Sequence edits to a two-helix minibinder against a DUF4241 domain-containing protein

The target was a DUF4241 domain-containing protein, a member of a family whose function is not established; the sequence used may be one domain of it. The binder was a 69-residue minibinder built mainly from two helices. Every structure and every ranking reported here was computed, and none was measured in a laboratory.

Target sequence: MKIRPRTHALRYAAASVASLLLGLAIAPLHAKDATGMAPIDAYLLDRTAEINLARSAAPASISKDATVLVLTRTGYETAVKGTNGFVCYVGRGFGGAPDWPERWDPKILAAACDNPPAVPTMTALLKLRTALTLAGKSDAQVMDRIKAALKSKEIPPLGAGAMCYMMSKNAYLSAQGEHNMAHVMFYVPTKDGTTWGANLDGSPVIGGNYWYLLPGHEADAATLPPISVFLVATSTFSDGTPVAPHPM

Starting binder sequence: MTELEKKFVKAVEMFVSLYAEIKRLKERYKETGSLYIKFMITTYEKWLKEILEYIIRLWAELEAEEARR

A model of the two together, with the target as the first chain:
């Protein structure tokens, strides 16, 4: 039996895998989870760099005419006034989805573009959470303020068709992965993802409850207006390059 | 090694690395309940299956090369 090429490939693969597995076993498998807020300046970017990163959340056909927000020491401010009703920004871990394992890590740079129906509710929630956190409010104080804003309709009910682009190649959503998973997100005023087939085998829809993203107040979600978040992967980043790895 | 053997070894390395990463993310998901981590796991599991199919095709090509000798 002439299996030498396969035998050599198996031996090389086994040796390479053994070395790889040995490295994994002894390498630090974790970045430390930050236990609290870093100094505020650690979260700030160069203004031009932040504008460019925010715009990269969506293809240029969307982001070139969008409003762009940049983070300051006190919250987000408008850096570019757009014309198409989209709003692009770079979320930080503490102001975006706090379910990310690196909530306080300044390396989390979540480039996002919200569509017009999302802006009055979802972009407003981002801005409010960010400003309160930068002002030193506790998670409980932030949640109480959100509840008040929703009750008064300072932050209105979620608009139909609300969604967000998160397709940046340069976003940093987790220190756990080598590449960002380019996706779009849909915001829907539902309690769960049942009617979307979310989280089922083979379903492209991964879903959760928006309010469970707020630490310390998961139990309060039942008394808040329902918001589900559905993530759907895109095959390309906003620049058209493919997301999935291709072995060379 | 031949070029085909290099591709095979690289594909197996990618498979093992991704498998280990999925395992670690599943542990983090148990700790955090993170929606984004669940999304990463689901996407990585799809890619893992694609890499395995690629490995199987490379193995068949290695077999065909041996048969031609």
């Amino acid at each position: 039996m002439k299996i030498r090429p396969r035998t050599h490939a198996l031996r090389y693969a086994a040796a390479s895998v053994a070395s790889l597995l040995l490295g994994l076993a002894i390498a630090p498998l974790h970045a430390k989870d930050a236990t609290g807020m870093a100094p505020i300046d650690a979260y700030l970017l160069d203004r031009t760099a932040e504008i460019n990163l925010a715009r990269s959340a969506a293809p240029a056909s969307i982001s070139k005419d969008a409003t762009v927000l940049v983070l300051t020491r006190t919250g987000y401010e408008t850096a570019v006034k757009g014309t198409n009703g989209f709003v692009c920004y770079v979320g930080r871990g503490f102001g975006g989805a706090p379910d990310w394992p690196e909530r306080w890590d300044p390396k989390i740079l979540a480039a996002a573009c919200d569509n017009p129906p999302a802006v009055p509710t979802m972009t407003a929630l981002l801005k409010l959470r960010t400003a309160l956190t930068l002002a030193g409010k506790s998670d409980a104080q932030v949640m109480d303020r959100i509840k008040a804003a929703l009750k008064s309709k300072e932050i209105p009910p979620l608009g139909a068709g609300a969604m967000c682009y998160m397709m940046s190649k340069n976003a940093y959503l987790s220190a756990q992965g080598e590449h960002n998973m380019a996706h779009v997100m849909f915001y829907v005023p539902t309690k769960d993802g049942t009617t979307w087939g979310a989280n089922l085998d083979g379903s492209p829809v991964i879903g959760g409850n928006y309010w469970y993203l707020l630490p310390g107040h998961e139990a309060d979600a039942a008394t808040l207006p329902p918001i589900s978040v559905f993530l759907v992967a895109t095959s390309t980043f906003s620049d058209g390059t493919p997301v999935a790895p291709h072995p060379m | 090694m031949t070029e085909l053997e290099k591709k095979f070894v690289k594909a197996v390395e990618m498979f093992v690395s991704l498998y280990a990463e999925i395992k670690r993310l599943k542990e983090r998901y148990k700790e955090t309940g993170s929606l984004y981590i669940k999304f990463m796991i689901t996407t990585y599991e799809k890619w893992l299956k694609e890499i395995l199919e690629y490995i199987i095709r490379l193995w068949a090509e290695l077999e065909a090369e041996e048969a031609r000798r």

The target site combined three surfaces. One was a helix near the target's start, running from P5 to L24 and offering Y12, A13, V17 and L20. The second was a greasy patch on strands, formed by I206, G207, G208, L231, V232 and A233, with H183 beside it. The third was a set of loops, including W100, the stretch from S174 to A182, and the tail from V243 to M248. In the starting model, binder helix 1 laid F8, V9, V12 and V16 along the target helix. Binder helix 2 set L35 and F39 against the strands and W47 against M181 and the tail, while W59, L62 and E63 reached target R6. This design was the first baseline.

The first step made one edit, R24->Y in helix 1. Predicted binding was unchanged, and the baseline was kept. R24 had hydrogen-bonded to target Q176 through both its side chain and its backbone. Y24 kept a hydrogen bond to the Q176 side chain only. Both residues are polar enough to hold that bond, which may be why the swap was tolerated.

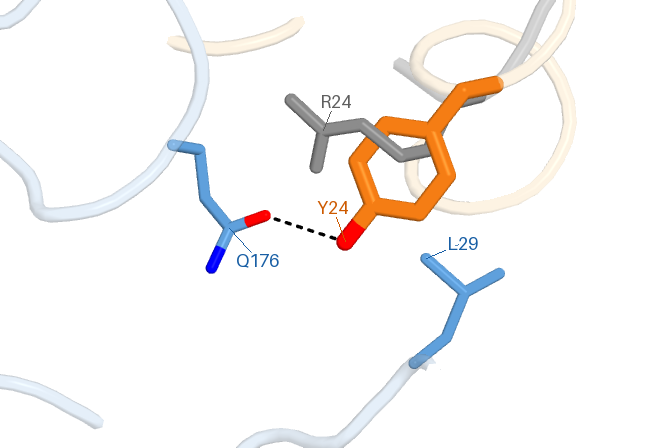
Close-up of R24->Y near target residues L29 and Q176, with the old side chain in gray, the new one in orange and the target's residues in blue. Here and below, any dashes link polar atoms that lie close in one sampled model; the description keeps to bonds found in a majority of the models.

The next step combined V9->L in helix 1, S34->D in the loop between the helices and Y44->F in helix 2. The design was predicted to bind worse, so the baseline stayed. V9 had packed on target Y12, and L9 held no steady contact. D34, like S34, made only marginal contact with the target. F44 still covered M181 and added E178. The whole pose shifted, and F8 lost its place on A9, so the decline cannot be pinned on one edit.

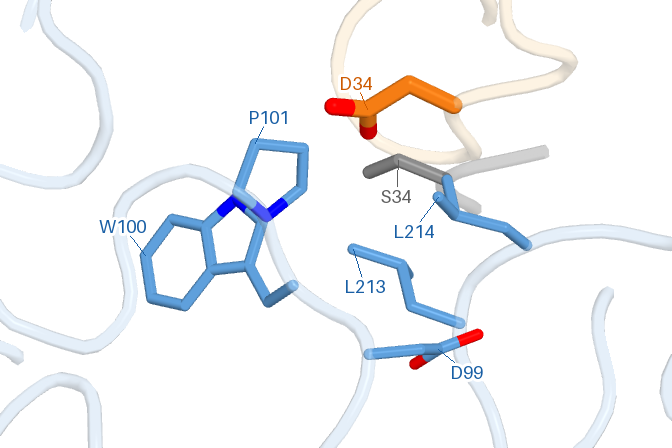
Close-up of S34->D near target residues D99, W100, P101, L213 and L214.

Three edits followed together: K10->S and R28->G in helix 1, and Y36->H in helix 2. The result ranked lower, and the baseline was retained. Y36 had packed on target W100, L173, S174 and M181 and hydrogen-bonded to the M181 backbone. R28 had sat at the fringe near P101 and Q176, and K10 had touched nothing steadily. The edited binder could not be placed reliably on the target, so its contacts explain nothing further.

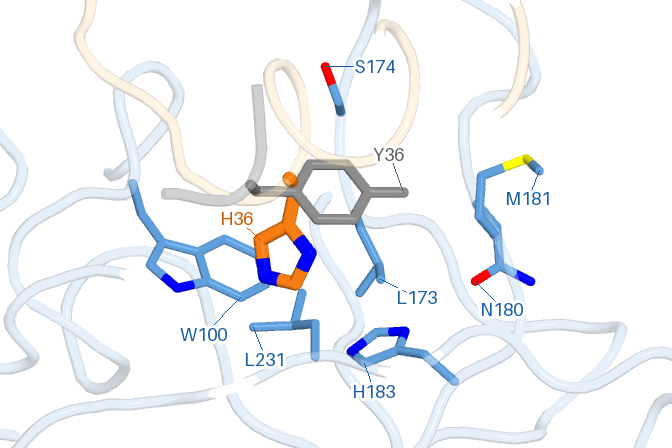
Close-up of Y36->H near target residues W100, L173, S174, N180, M181 and H183.

A single edit in helix 2, F39->Y, came next. It was predicted to be damaging, and the baseline did not change. F39 had been buried among target M181, H183, I206, L231, V232 and A233. Y39 kept most of these neighbors and gained a hydrogen bond to the A182 backbone, but lost V232. A likely reason is that the added hydroxyl suited this mostly greasy pocket poorly, even with a partner for it.

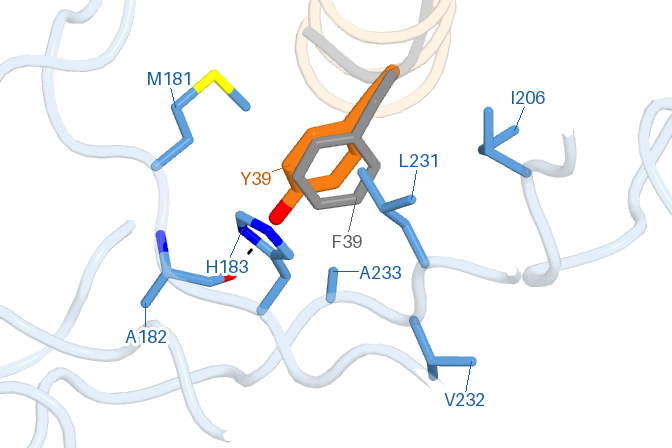
Close-up of F39->Y near target residues M181, A182, H183, I206, L231, V232 and A233.

The following step joined E21->L in helix 1 with I37->A and W47->F in helix 2. Predicted binding was reduced, and the baseline stood. L21 gained packing on target G177, where E21 had only grazed Q176. A37 lost the hold that I37 had on P101. F47 kept the same neighbors as W47, namely M181, V243, A244 and P245. The smaller side chains at 37 and 47 may have filled the interface less well, but the edits were not separated.

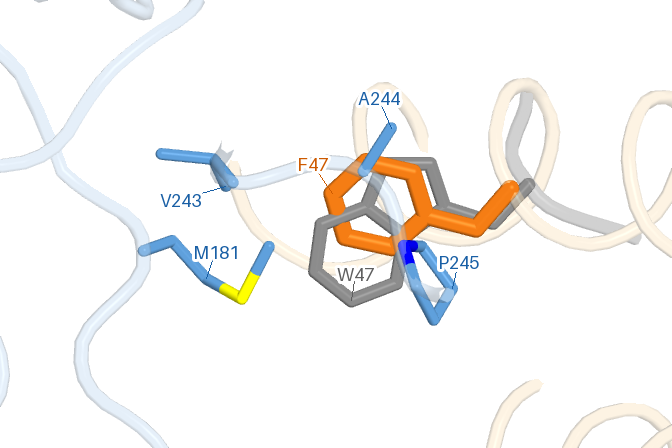
Close-up of W47->F near target residues M181, V243, A244 and P245.

Another single edit in helix 2 was Y44->L. Predicted binding improved, and L44 was carried forward in a new baseline. Y44 had packed on target M181; L44 packed on M181 and H179. Elsewhere, A20 settled on L24 while R24 lost its side-chain hydrogen bond to Q176. A compact, flexible aliphatic side chain may simply suit M181 better than a bulky aromatic ring.

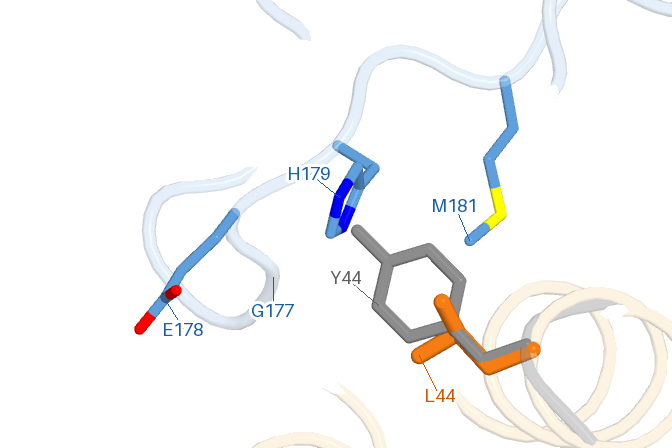
Close-up of Y44->L near target residues G177, E178, H179 and M181.

On that baseline, E21->M in helix 1, I51->M in helix 2 and R69->Q in the end loop were tried together. The design ranked level with the baseline, which was kept. E21 had by then packed on target G177 and E178 and hydrogen-bonded to H179 and the E178 backbone, despite sitting close to the like charge of E178. M21 kept only G177. M51 loosened the grip of I51 on H246, and position 69 touched nothing before or after. Relief from the like charge may have offset the lost hydrogen bonds.

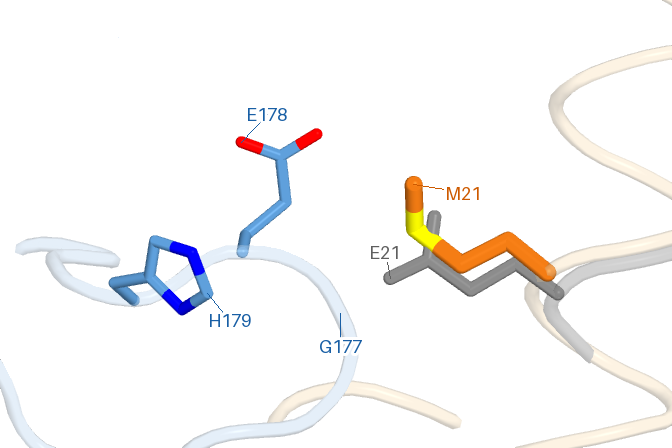
Close-up of E21->M near target residues G177, E178 and H179.

The next combination was G33->V and S34->W in the loop between the helices, with E63->M in helix 2. Predicted binding was again unchanged, and the baseline remained. V33 packed on target P215, and W34 spread over W100, P101, S174, L213 and L214, where G33 and S34 had made only slight contact. Against that, M63 gave up the packing of E63 on R6, M1 left Y12, and E13 lost S16. The new greasy surface was probably balanced by these losses.

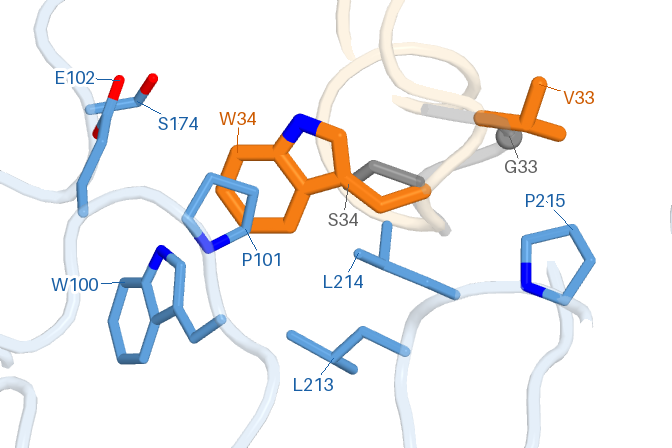
Close-up of G33->V and S34->W near target residues W100, P101, E102, S174, L213, L214 and P215.

T32->L at the end of helix 1 was then combined with L35->S and T43->R in helix 2. Predicted binding fell sharply, and the baseline was untouched. L35 had packed on target I206, G207, G208 and L231, T43 on M181, and T32 had only skimmed L214 and P215. No trustworthy placement emerged for the edited binder. Swapping leucine for small, polar serine against a greasy patch is a plausible contributor, though its share is unknown.

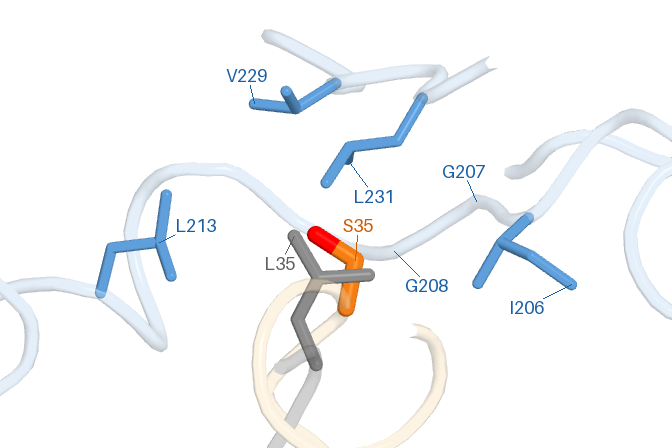
Close-up of L35->S near target residues I206, G207, G208, L213, V229 and L231.

The step after that brought together R28->F in helix 1 and L35->M and W47->Y in helix 2. It was predicted to bind worse, and the baseline held. R28 had formed a salt bridge with target D33 and a hydrogen bond with Q176; F28 packed on P101, E102 and Q176 instead. M35 lost I206, and Y47 lost H179, V243 and H246. The pose also shifted. The lost salt bridge may have mattered, but the edits cannot be told apart.

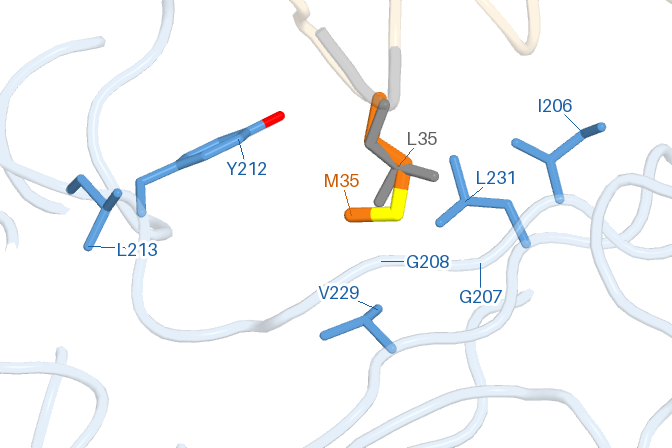
Close-up of L35->M near target residues I206, G207, G208, Y212, L213, V229 and L231.

E5->R in helix 1 was next tested with L35->E and L44->K in helix 2. The outcome was a large predicted loss, and the baseline was kept. E35 held none of the strand contacts of L35. K44 kept M181 but dropped H179, and R5 found no steady partner. The pose moved, and M1 and V9 both came away from target Y12. Placing charge where leucines had met greasy surface is the likeliest cause, with the shares of 35 and 44 unresolved.

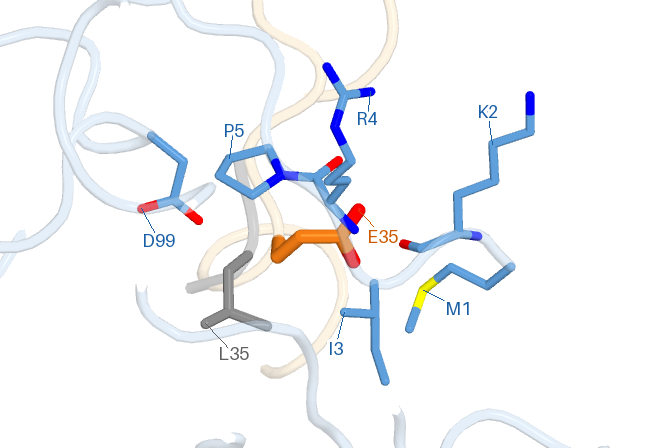
Close-up of L35->E, with the old binder laid onto the new pose, near target residues K2, I3, R4, P5 and D99.

L35->V in helix 2 was then made alone. It ranked lower, and the baseline did not move. V35 touched the same target residues as L35: I206, G207, G208 and L231. Along helix 1, F8, V12 and F15 gained packing on the target helix, while M1 and V9 lost Y12 and E13 lost its hydrogen bond to S16. Valine is smaller than leucine and may have filled the space less completely.

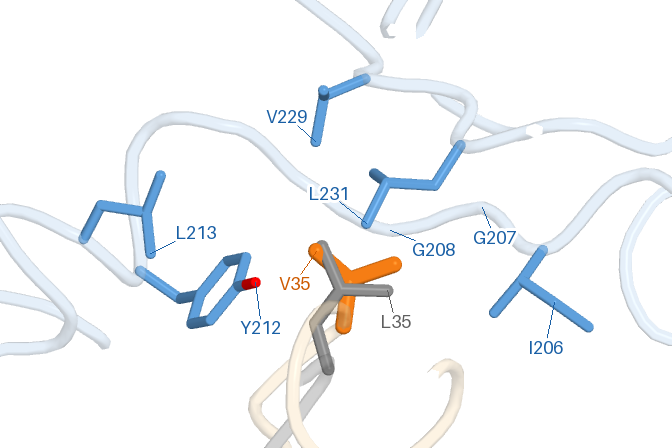
Close-up of L35->V near target residues I206, G207, G208, Y212, L213, V229 and L231.

I51->K, also in helix 2, was the next single edit. Predicted binding was reduced, and the baseline was retained. I51 had packed on target H246, whereas K51 only brushed P247 and M248. M14 also lost P245, and Y54 lost P247. A charged side chain probably suited this largely greasy stretch of the tail less well than isoleucine.

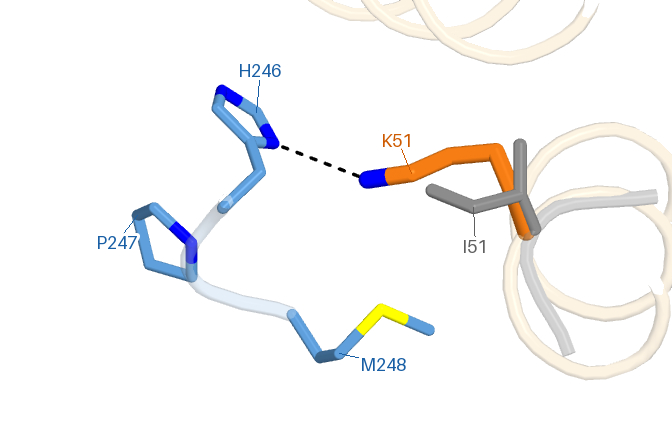
Close-up of I51->K near target residues H246, P247 and M248.

Three edits were then made together: L18->Q and L25->S in helix 1, and R69->E in the end loop. The design was predicted to bind better, and all three were carried into a new baseline. Q18 made no steady contact, where L18 had barely met target H179. S25 replaced the packing of L25 on Q176 with a hydrogen bond. E69 formed a salt bridge with K2 and packed on P5, where R69 had touched nothing. Opposite charges at 69 and K2 offer a plausible reason, but the trio was not split.

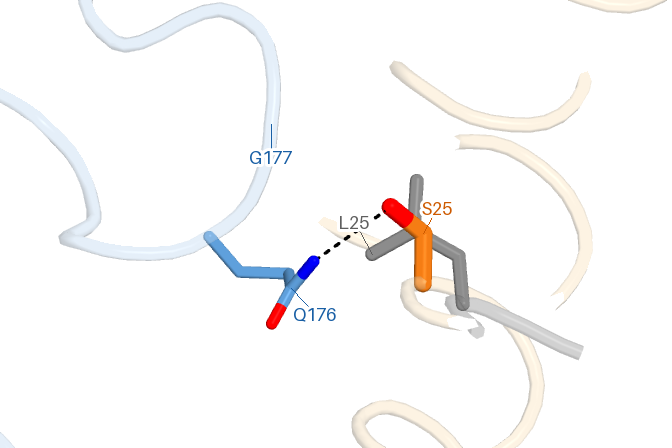
Close-up of L25->S near target residues Q176 and G177.

The step that followed returned to helix 2 with F39->W. Predicted binding dropped steeply, and the baseline stayed as it was. F39 had packed on target M181, H183, I206, L231 and A233. With W39 the binder had no dependable placement, so no new contacts can be read. The larger tryptophan may have been too big for the space that phenylalanine filled.

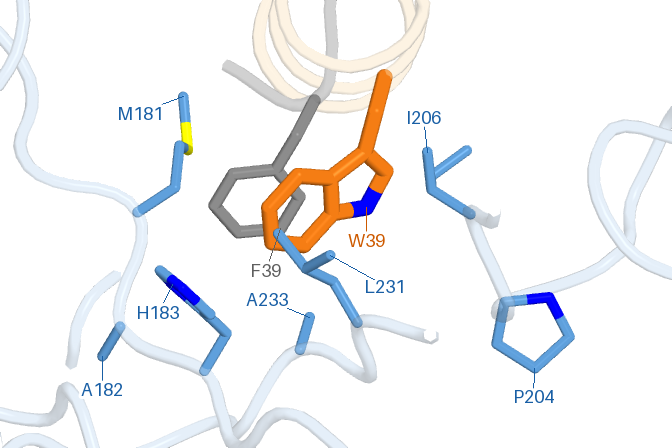
Close-up of F39->W near target residues M181, A182, H183, P204, I206, L231 and A233.

That closed the series. The best design was the baseline carrying Y44->L, L18->Q, L25->S and R69->E, and it ranked far better than the starting design by prediction.

Final binder sequence: MTELEKKFVKAVEMFVSQYAEIKRSKERYKETGSLYIKFMITTLEKWLKEILEYIIRLWAELEAEEARE

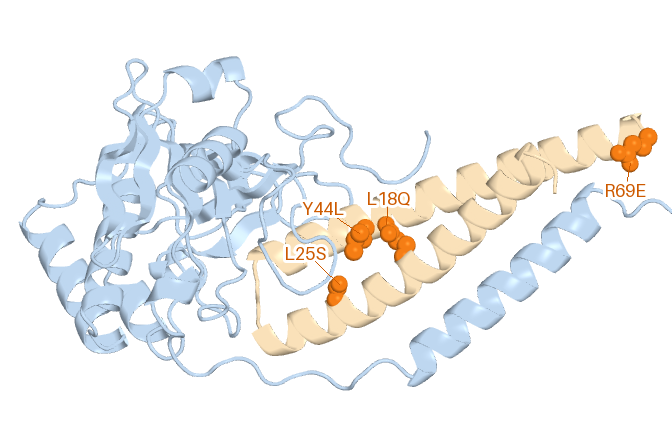
The whole final complex, with the target in pale blue, the binder in pale orange and the side chains that differ from the start as orange spheres.

Taken together, the predictions favor a binder that fills the target's strand patch with well-fitted greasy side chains. Position 39 was the clearest case: phenylalanine was preferred among M181, H183, I206, L231 and A233, and tyrosine and tryptophan each ranked lower when tried alone. Position 35 favored leucine against I206, G207, G208 and L231. Valine alone ranked lower, and methionine, serine and glutamate all appeared in combinations that did worse. At 44, leucine over M181 improved on tyrosine by itself. At 51, isoleucine near H246 was preferred to lysine. Tryptophan at 47, packed on M181 and the tail, looks worth keeping, although its replacements were only tried alongside other edits.

Around this core, the predictions favor polar or charged side chains matched to the target's own: glutamate at 69 near K2, serine at 25 near Q176 and arginine at 28 near D33. The evidence for each came from grouped edits and is weaker. Position 24 tolerated either arginine or tyrosine. Helix 1 should keep its modest greasy face, F8, V9, V12 and V16, along the target helix, though that face was scarcely tested. The main things to avoid are charge or added polarity against the strand patch, and side chains too large or too small for the spaces at 39 and 35.